User: The target is a DUF6188 family protein from Kitasatospora.

Target sequence: MRTDTTSVEHADRWVPGLRGRPVTGVGTTPHLVLSLAPGWEVGVEGPALLSHGPVHANPGLPLAPASRDLALRLLGASVLSAVAFKSGALRVVFDTGLHLTCPGESSAWRITGPERWCFTSVPGGGLTVLPGPGSGPGSAPGTAGAR

Starting minibinder: MTLEELREPKSVEINGTKFSLEVRRQDDSDDDDLKEAIYAVPENPSEDLLIIHYRKGGKWFAETELGEEEKVVEVPPVDSVEELVKKFEEIISQ

Here is the predicted structure of the unmutated complex.
Amino acid sequence: MRTDTTSVEHADRWVPGLRGRPVTGVGTTPHLVLSLAPGWEVGVEGPALLSHGPVHANPGLPLAPASRDLALRLLGASVLSAVAFKSGALRVVFDTGLHLTCPGESSAWRITGPERWCFTSVPGGGLTVLPGPGSGPGSAPGTAGAR
Amino acid sequence: MTLEELREPKSVEINGTKFSLEVRRQDDSDDDDLKEAIYAVPENPSEDLLIIHYRKGGKWFAETELGEEEKVVEVPPVDSVEELVKKFEEIISQ
Repeated sequence: MRTDTTSVEHADRWVPGLRGRPVTGVGTTPHLVLSLAPGWEVGVEGPALLSHGPVHANPGLPLAPASRDLALRLLGASVLSAVAFKSGALRVVFDTGLHLTCPGESSAWRITGPERWCFTSVPGGGLTVLPGPGSGPGSAPGTAGAR
Repeated sequence: MTLEELREPKSVEINGTKFSLEVRRQDDSDDDDLKEAIYAVPENPSEDLLIIHYRKGGKWFAETELGEEEKVVEVPPVDSVEELVKKFEEIISQ
């Protein structure tokens, strides 16, 4: 793991430690899954858009099936910017000029990384973050009432 | 017009924050408007402000990725990296 790509919290968002990491694998079935070296994964069930450039510059394509060929072009791209908003929105920009945009209240997505990092959109809005070992507040405490 | 200065990435300061200015020639992109877009990428990997200068429909724009809402403004053409940085500083400080 590179120390210069540590995940960082801001008031309204997190910056996952994805910047500079290349996409080493792309799965599109049943949903978009990006494997990034080392140990990072971005999974997007959608709804989401994949676009050339910012969505304001060009309309995006829905992830499947219209975007399958475009998503496969992510193989070998490196992340320039990744922002997970506490609303549940996600924006990921790749050095190929492709942008992945997940709207906050409706998109189901998850980012996992080394040291047990896990960023998960919440259906209906919100963001769950589990930063490393020993983080993860009482969503499942050790008592029988954890469910 | 700033493209000759950006044959290689160039480190600049925009409002006291270091950015790398990089032309993204998207040789796999079919979108001619974005083939020579300039991305200002923070050198500190924990910073999330991204500024993108691009052409659309014969006009030039700057877009900032500030918070959840993007800010997009039309900007005049520039002749140098120095002028581009000034425009970015003006847009951010508005």

Expert: Every structure and binding effect discussed here is a computed prediction, and none is a measurement.

User: Does P45K/E65S leave the binder's affinity intact?

Expert: Yes, predicted affinity is about the same. Binder loop position 45 only grazes target V15 and R19, as either proline or lysine. On the fifth strand, S65 gives up the salt bridge to target R91, while its backbone and that of L66 hydrogen-bond to target R13. These may offset each other. The starting design remains the running best.

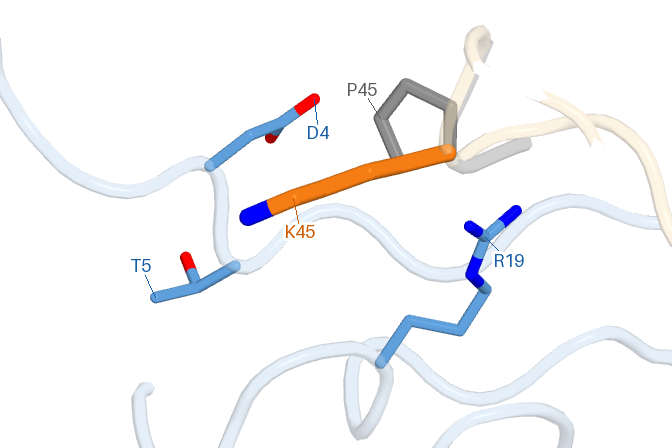
P45K near target D4, T5 and R19, with the old side chain in gray, the new one in orange and target residues in blue. These views use one predicted model apiece and draw its polar contacts as dashes; the text counts only contacts that most of the models share.

User: Does G67I improve, impair or maintain binding?

Expert: It likely maintains it. The backbone of this binder loop glycine hydrogen-bonds to target R91. Isoleucine leans on target F85 instead, and neighbouring E68 also loses its backbone bond to R91. Trading polar contacts for a hydrophobic one seems to come out even, and the change is not kept.

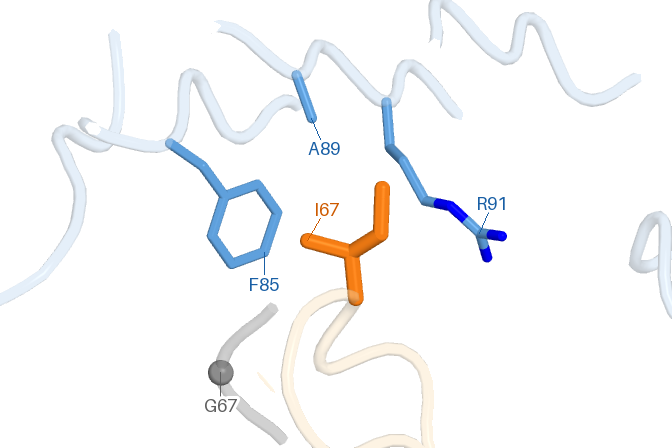
G67I with target F85, A89 and R91, the old binder laid onto the new pose.

User: What do you predict E65Q does to target engagement?

Expert: Probably stronger engagement. The salt bridge to target R91 gives way to a hydrogen bond and contact along the side chain, and binder Q26 gains a hydrogen bond to target H52. Binder E70 also pairs with R91 in the starting design, so a neutral amide may suit this spot better than a second acid. E65Q joins the running best.

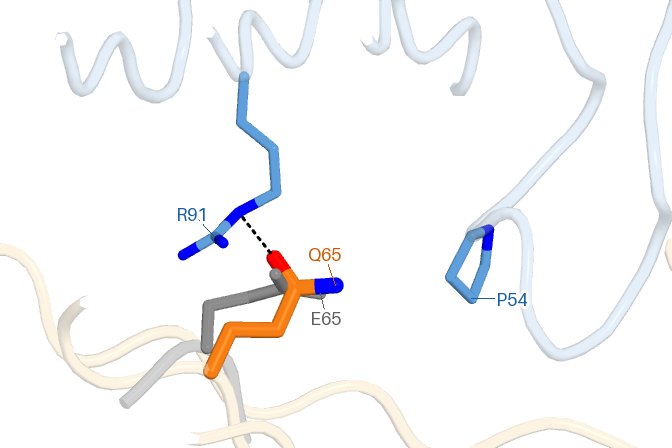
E65Q with target P54 and R91.

User: How does Y39D affect the thermodynamic favourability of binding?

Expert: It is predicted to go down. Y39, on the binder's third strand, rests against target H99 and hydrogen-bonds to it. The shorter aspartate touches only target L80, an unpromising partner for a charge, and binder R24 and Q26 lose contacts too. Tyrosine stays.

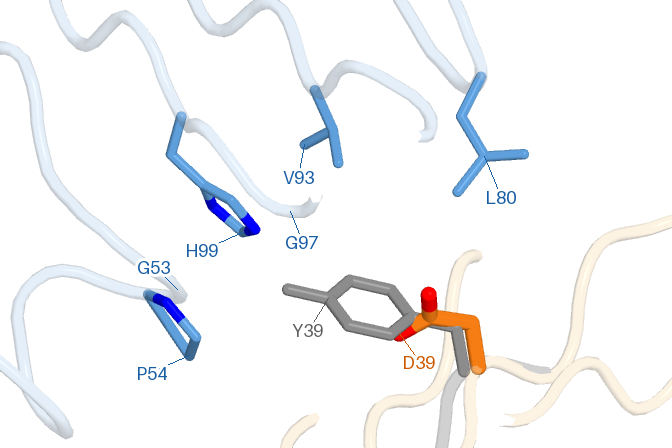
Y39D with target L80, V93 and H99.

User: What verdict would you give E68N?

Expert: Unfavourable; predicted binding goes down. In its binder loop, E68 lies against target F85 and hydrogen-bonds to target S87. Asparagine keeps the first contact but loses the second, perhaps because it is one carbon shorter and uncharged. E68 is retained.

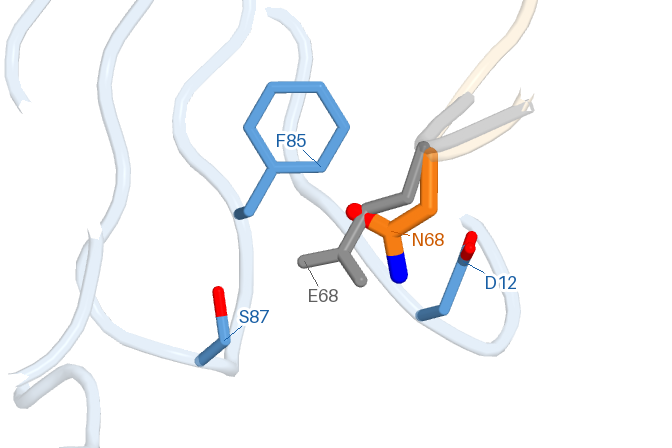
E68N with target D12, F85 and S87.

User: Does Q26V/K56R reduce affinity for the target?

Expert: No, predicted affinity increases. Binder loop residue Q26 hydrogen-bonds to target H52 and the backbone of G97, whereas valine only brushes that area. On the fourth strand, R56 keeps the lysine's hydrogen bond to the backbone of target A57. Binder D28 and S29 lose contacts as well, so the contacts don't explain the gain, and neither change can be credited alone. Both enter the running best.

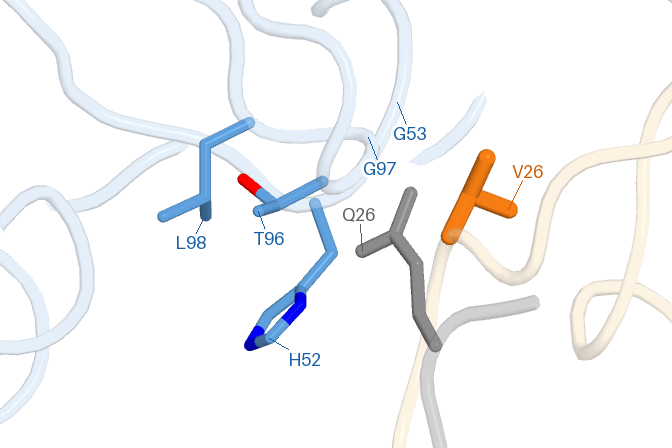
Q26V with target H52, G53 and G97.

User: Does Y39Q leave affinity intact?

Expert: No, predicted affinity drops. Glutamine touches target L80 and hydrogen-bonds to the backbone of target D95, but the bond to H99 goes. Binder Y54 and R56 also lose contacts with target P54 and A57, respectively. A different hydrogen bond appears to be no substitute, and the change is dropped.

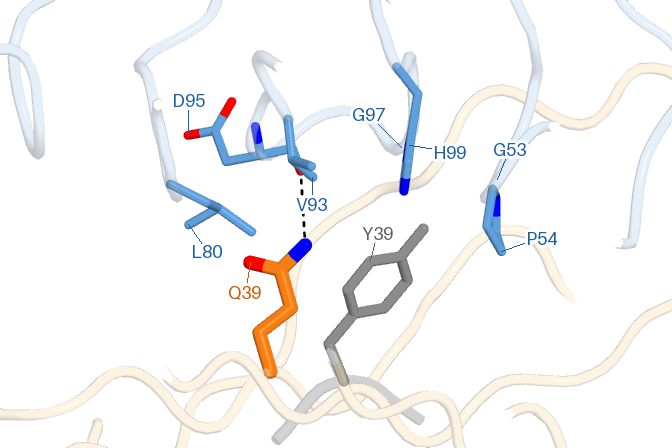
Y39Q with target L80, D95 and H99.

User: Would you estimate that N44D improves, impairs or maintains binding?

Expert: It likely maintains it. This binder loop position hardly reaches target R19 before or after, so the new charge finds no salt bridge. Binder Q65 loses its hydrogen bond to target R91 at no evident cost, suggesting that bond is not the whole benefit of E65Q. The running best is unchanged.

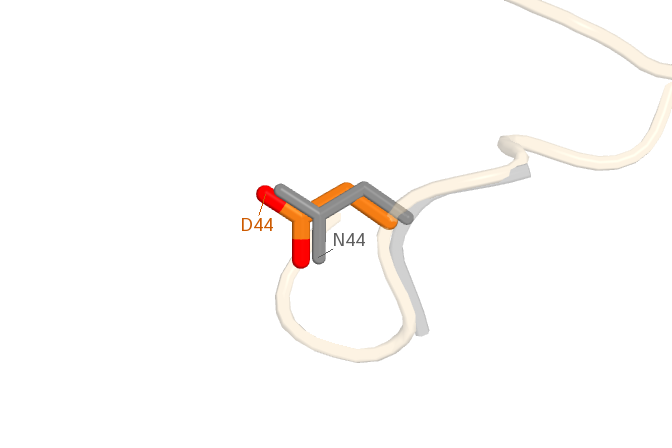
N44D, with no target residue close enough to draw.

User: What is the consequence of Y39W for engagement?

Expert: Probably weaker engagement. Tryptophan spreads across target L80, V93, G97 and H99, and new contacts form elsewhere, yet the hydrogen bond to H99 is missing. A broader hydrophobic surface apparently cannot replace the tyrosine's fit, so Y39 remains.

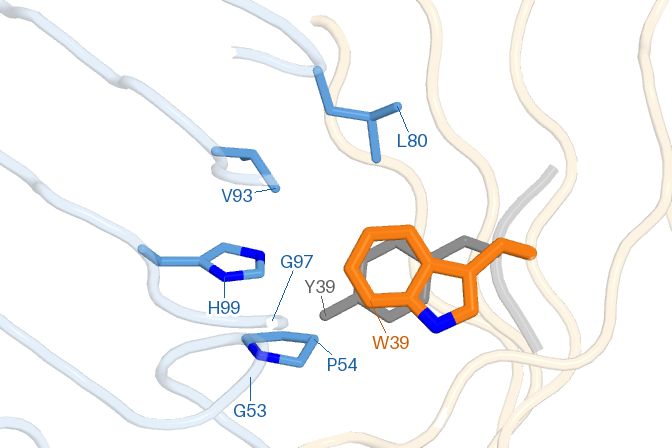
Y39W with target L80, V93, G97 and H99.

User: How is the favourability of binding affected by I52S?

Expert: It is predicted to fall sharply. I52, on the binder's fourth strand, sits against target P54. Serine still touches that proline, and binder E47 and E68 even gain backbone bonds, so lost partners don't account for it. A small polar side chain plausibly covers the nonpolar ring much less well. Isoleucine stays.

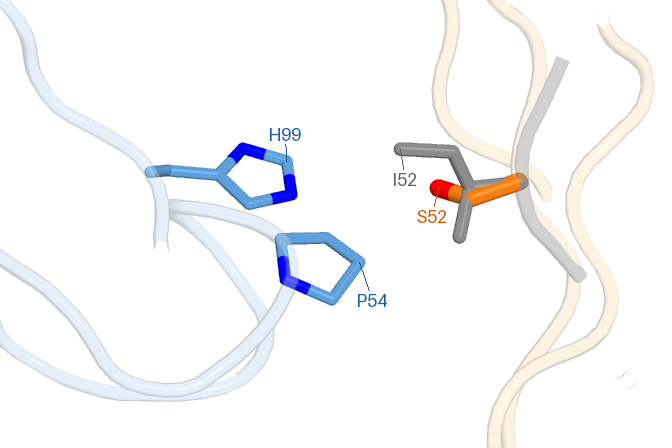
I52S with target P54 and H99.

User: What is your verdict on Y39R?

Expert: Strongly unfavourable; predicted binding falls a long way. Like glutamine, arginine reaches target L80 and the D95 backbone. Despite some gains elsewhere, binder L34 comes away from target A57, and binder I52 from target P54. Aspartate, glutamine, tryptophan and arginine all forfeit the hydrogen bond to H99, which suggests that it matters. The running best keeps Y39.

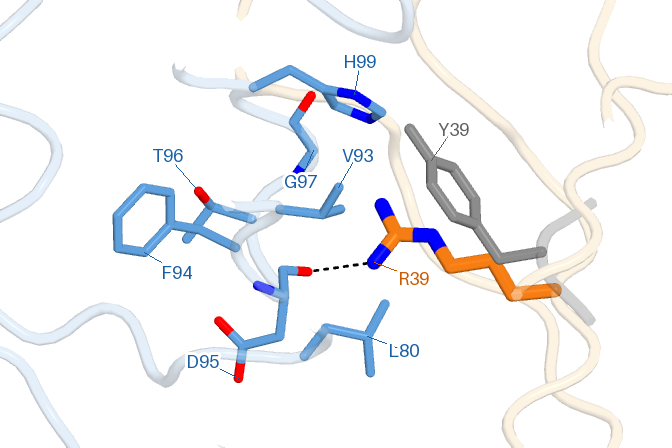
Y39R with target L80, D95 and H99.

User: Does Y54L/G67Y reduce affinity?

Expert: Yes, predicted affinity decreases greatly. Y54, on the binder's fourth strand, covers target P54 and A57, while leucine makes no lasting contact. Binder R56 also loses its bond to A57. Y67 keeps the glycine's backbone bond to target R91. Losing the ring at 54 is a plausible cause, but the paired changes leave that unproven. Neither is kept.

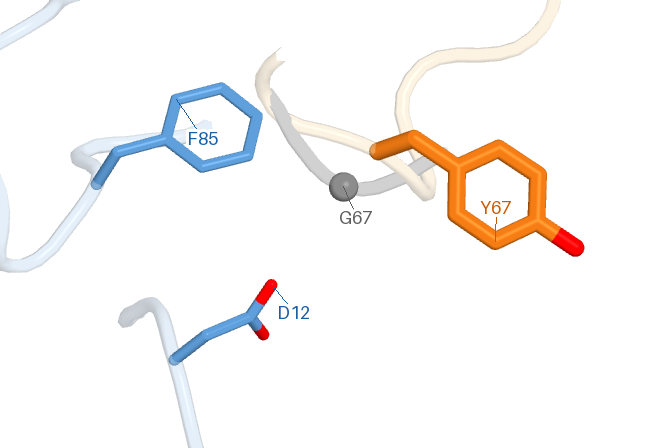
G67Y with target D12 and F85.

User: Is affinity intact after D48S?

Expert: It is actually predicted to increase. In a binder loop, D48 forms a salt bridge with target R13 and touches target V15 and V83. Serine hydrogen-bonds to R13 and still meets V83, while binder E68 regains its backbone bond to target R91. A small neutral group may be easier to bury beside valines than a carboxylate. D48S goes into the running best.

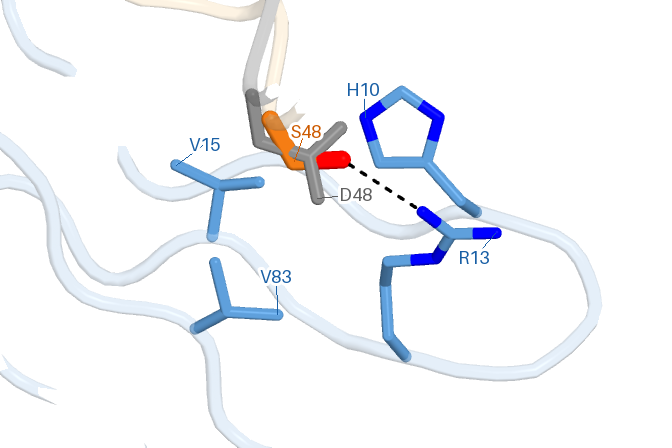
D48S with target R13, V15 and V83.

User: Does D27P/Y54F improve, impair or maintain binding?

Expert: It likely impairs it severely. Binder loop residue D27 loses its salt bridge to target R73, with proline instead touching target H52 and making a backbone bond to N58. F54 keeps the tyrosine's contacts with target P54 and A57 and adds H56. Binder V26, G67 and E70 each lose a hydrogen bond. This candidate alone cannot apportion the damage, and it is set aside.

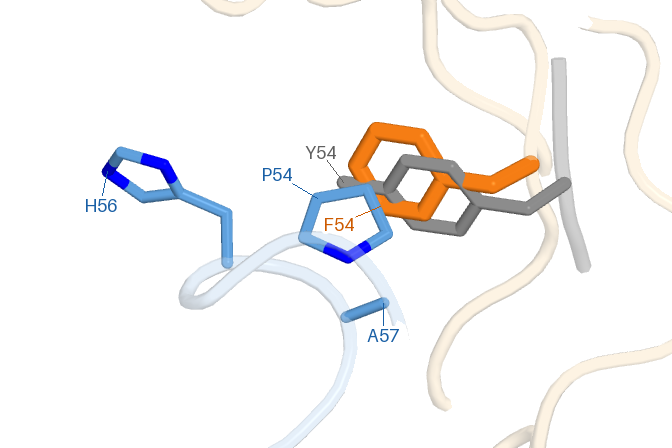
Y54F with target P54, H56 and A57.

User: What do you predict for engagement with D27P alone?

Expert: Probably weaker engagement, though less so than with the pair. Proline again swaps the salt bridge to target R73 for contacts with H52 and N58, and binder V26 loses its backbone bond to H52. Both the missing charge and a stiffer loop could contribute. D27 stays.

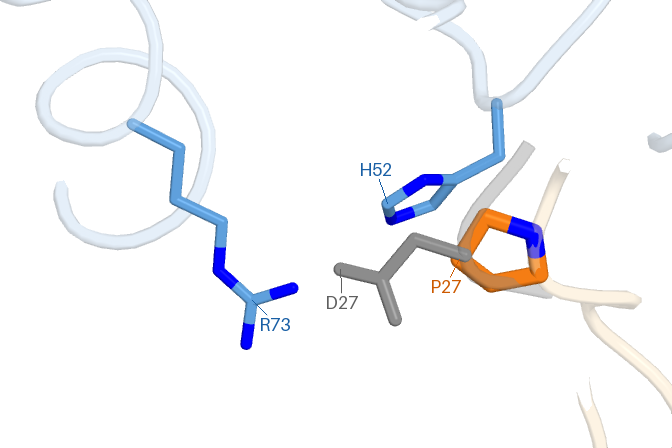
D27P with target H52 and R73.

User: How does E63Q affect the favourability of binding?

Expert: It is predicted to go down. E63, on the binder's fifth strand, touches target P54 and H56, whereas glutamine keeps only P54. Binder E70 also lets go of H56, while binder Y54 and F61 pick it up. The acid may help organize the residues around this histidine, and it is retained.

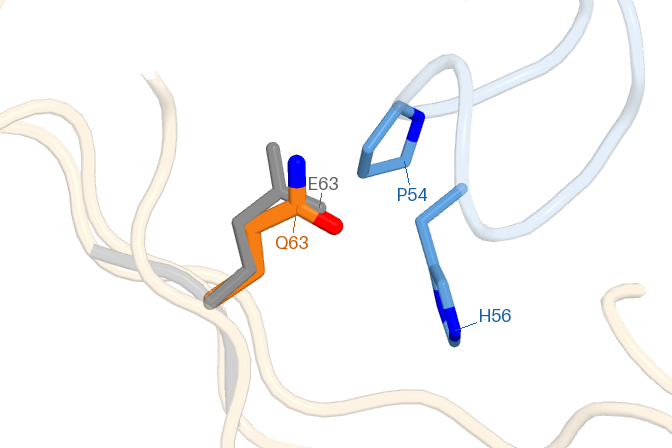
E63Q with target P54 and H56.

User: What verdict would you give Y54F alone?

Expert: Unfavourable; predicted binding goes down. The ring still meets target P54 and A57 and adds H56, but binder R56 shifts its bond from the backbone of A57 to that of H56, and binder V26 and G67 lose backbone bonds. The hydroxyl may help position this region, though it has no direct bond to the target in the running best. Both halves of D27P/Y54F therefore cost something, and Y54 stays.

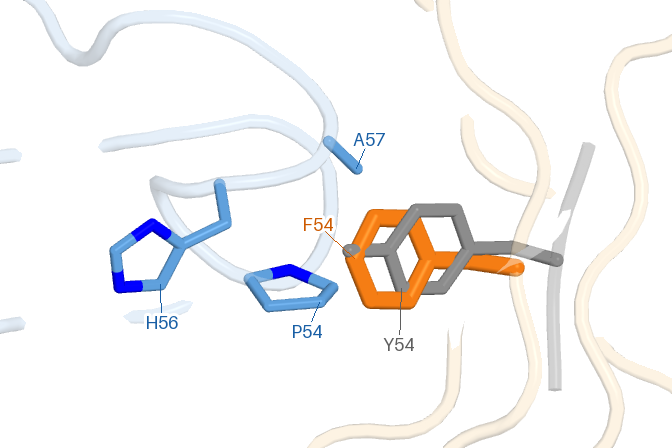
Y54F with target P54, H56 and A57.

User: Does F61L reduce affinity?

Expert: Yes, predicted affinity decreases steeply. Neither residue at this position on the binder's fifth strand has a persistent target contact, yet binder V26 and E70 lose hydrogen bonds to target H52 and H56, respectively. The phenylalanine may support the binder's own structure behind the interface. It is kept.

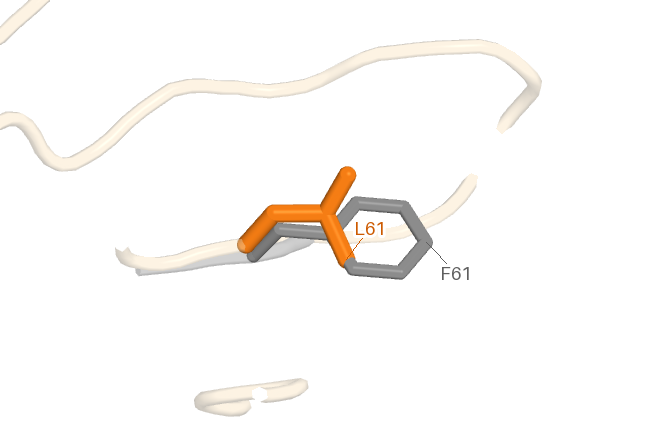
F61L, with no target residue near enough to draw.

User: Which design is best overall?

Expert: The one carrying Q26V/D48S/K56R/E65Q, which is predicted to bind far better than the start, with a confidently modelled interface.

Final sequence: MTLEELREPKSVEINGTKFSLEVRRVDDSDDDDLKEAIYAVPENPSESLLIIHYRRGGKWFAETQLGEEEKVVEVPPVDSVEELVKKFEEIISQ

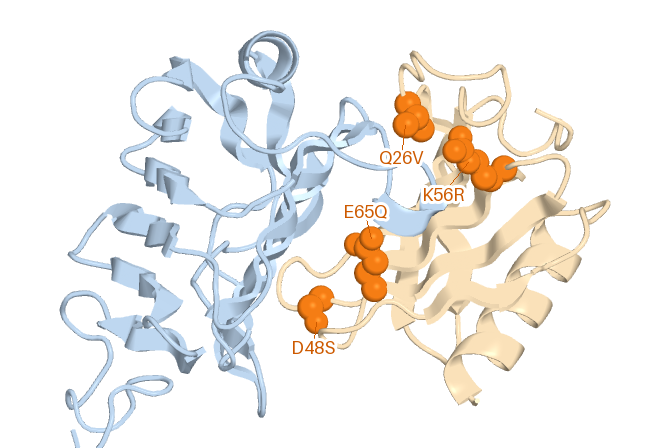
The final complex, with the target in pale blue, the binder in pale orange and side chains that differ from the start as orange spheres.

User: What does this target want from a binder?

Expert: Around target P54, H56 and A57, the predictions favor a bulky hydrophobic residue at binder position 52, tyrosine at 54 and glutamate at 63, with F61 apparently supporting them. They favor tyrosine at binder 39 for target H99, aspartate at 27 for target R73, and glutamate at 68 for target F85 and S87.

A target arginine does not always call for an acid. Neutral S48 is preferred beside R13 and neutral Q65 beside R91, where binder E70 supplies the salt bridge. V26 and R56 are favored as a pair, while binder positions 44, 45 and 67 offer no evident gain.

The predictions argue against replacing either tyrosine, even with another aromatic, shrinking I52 or F61, putting proline at 27, or turning E63 or E68 into amides. Extra contacts alone are no sign of stronger predicted binding.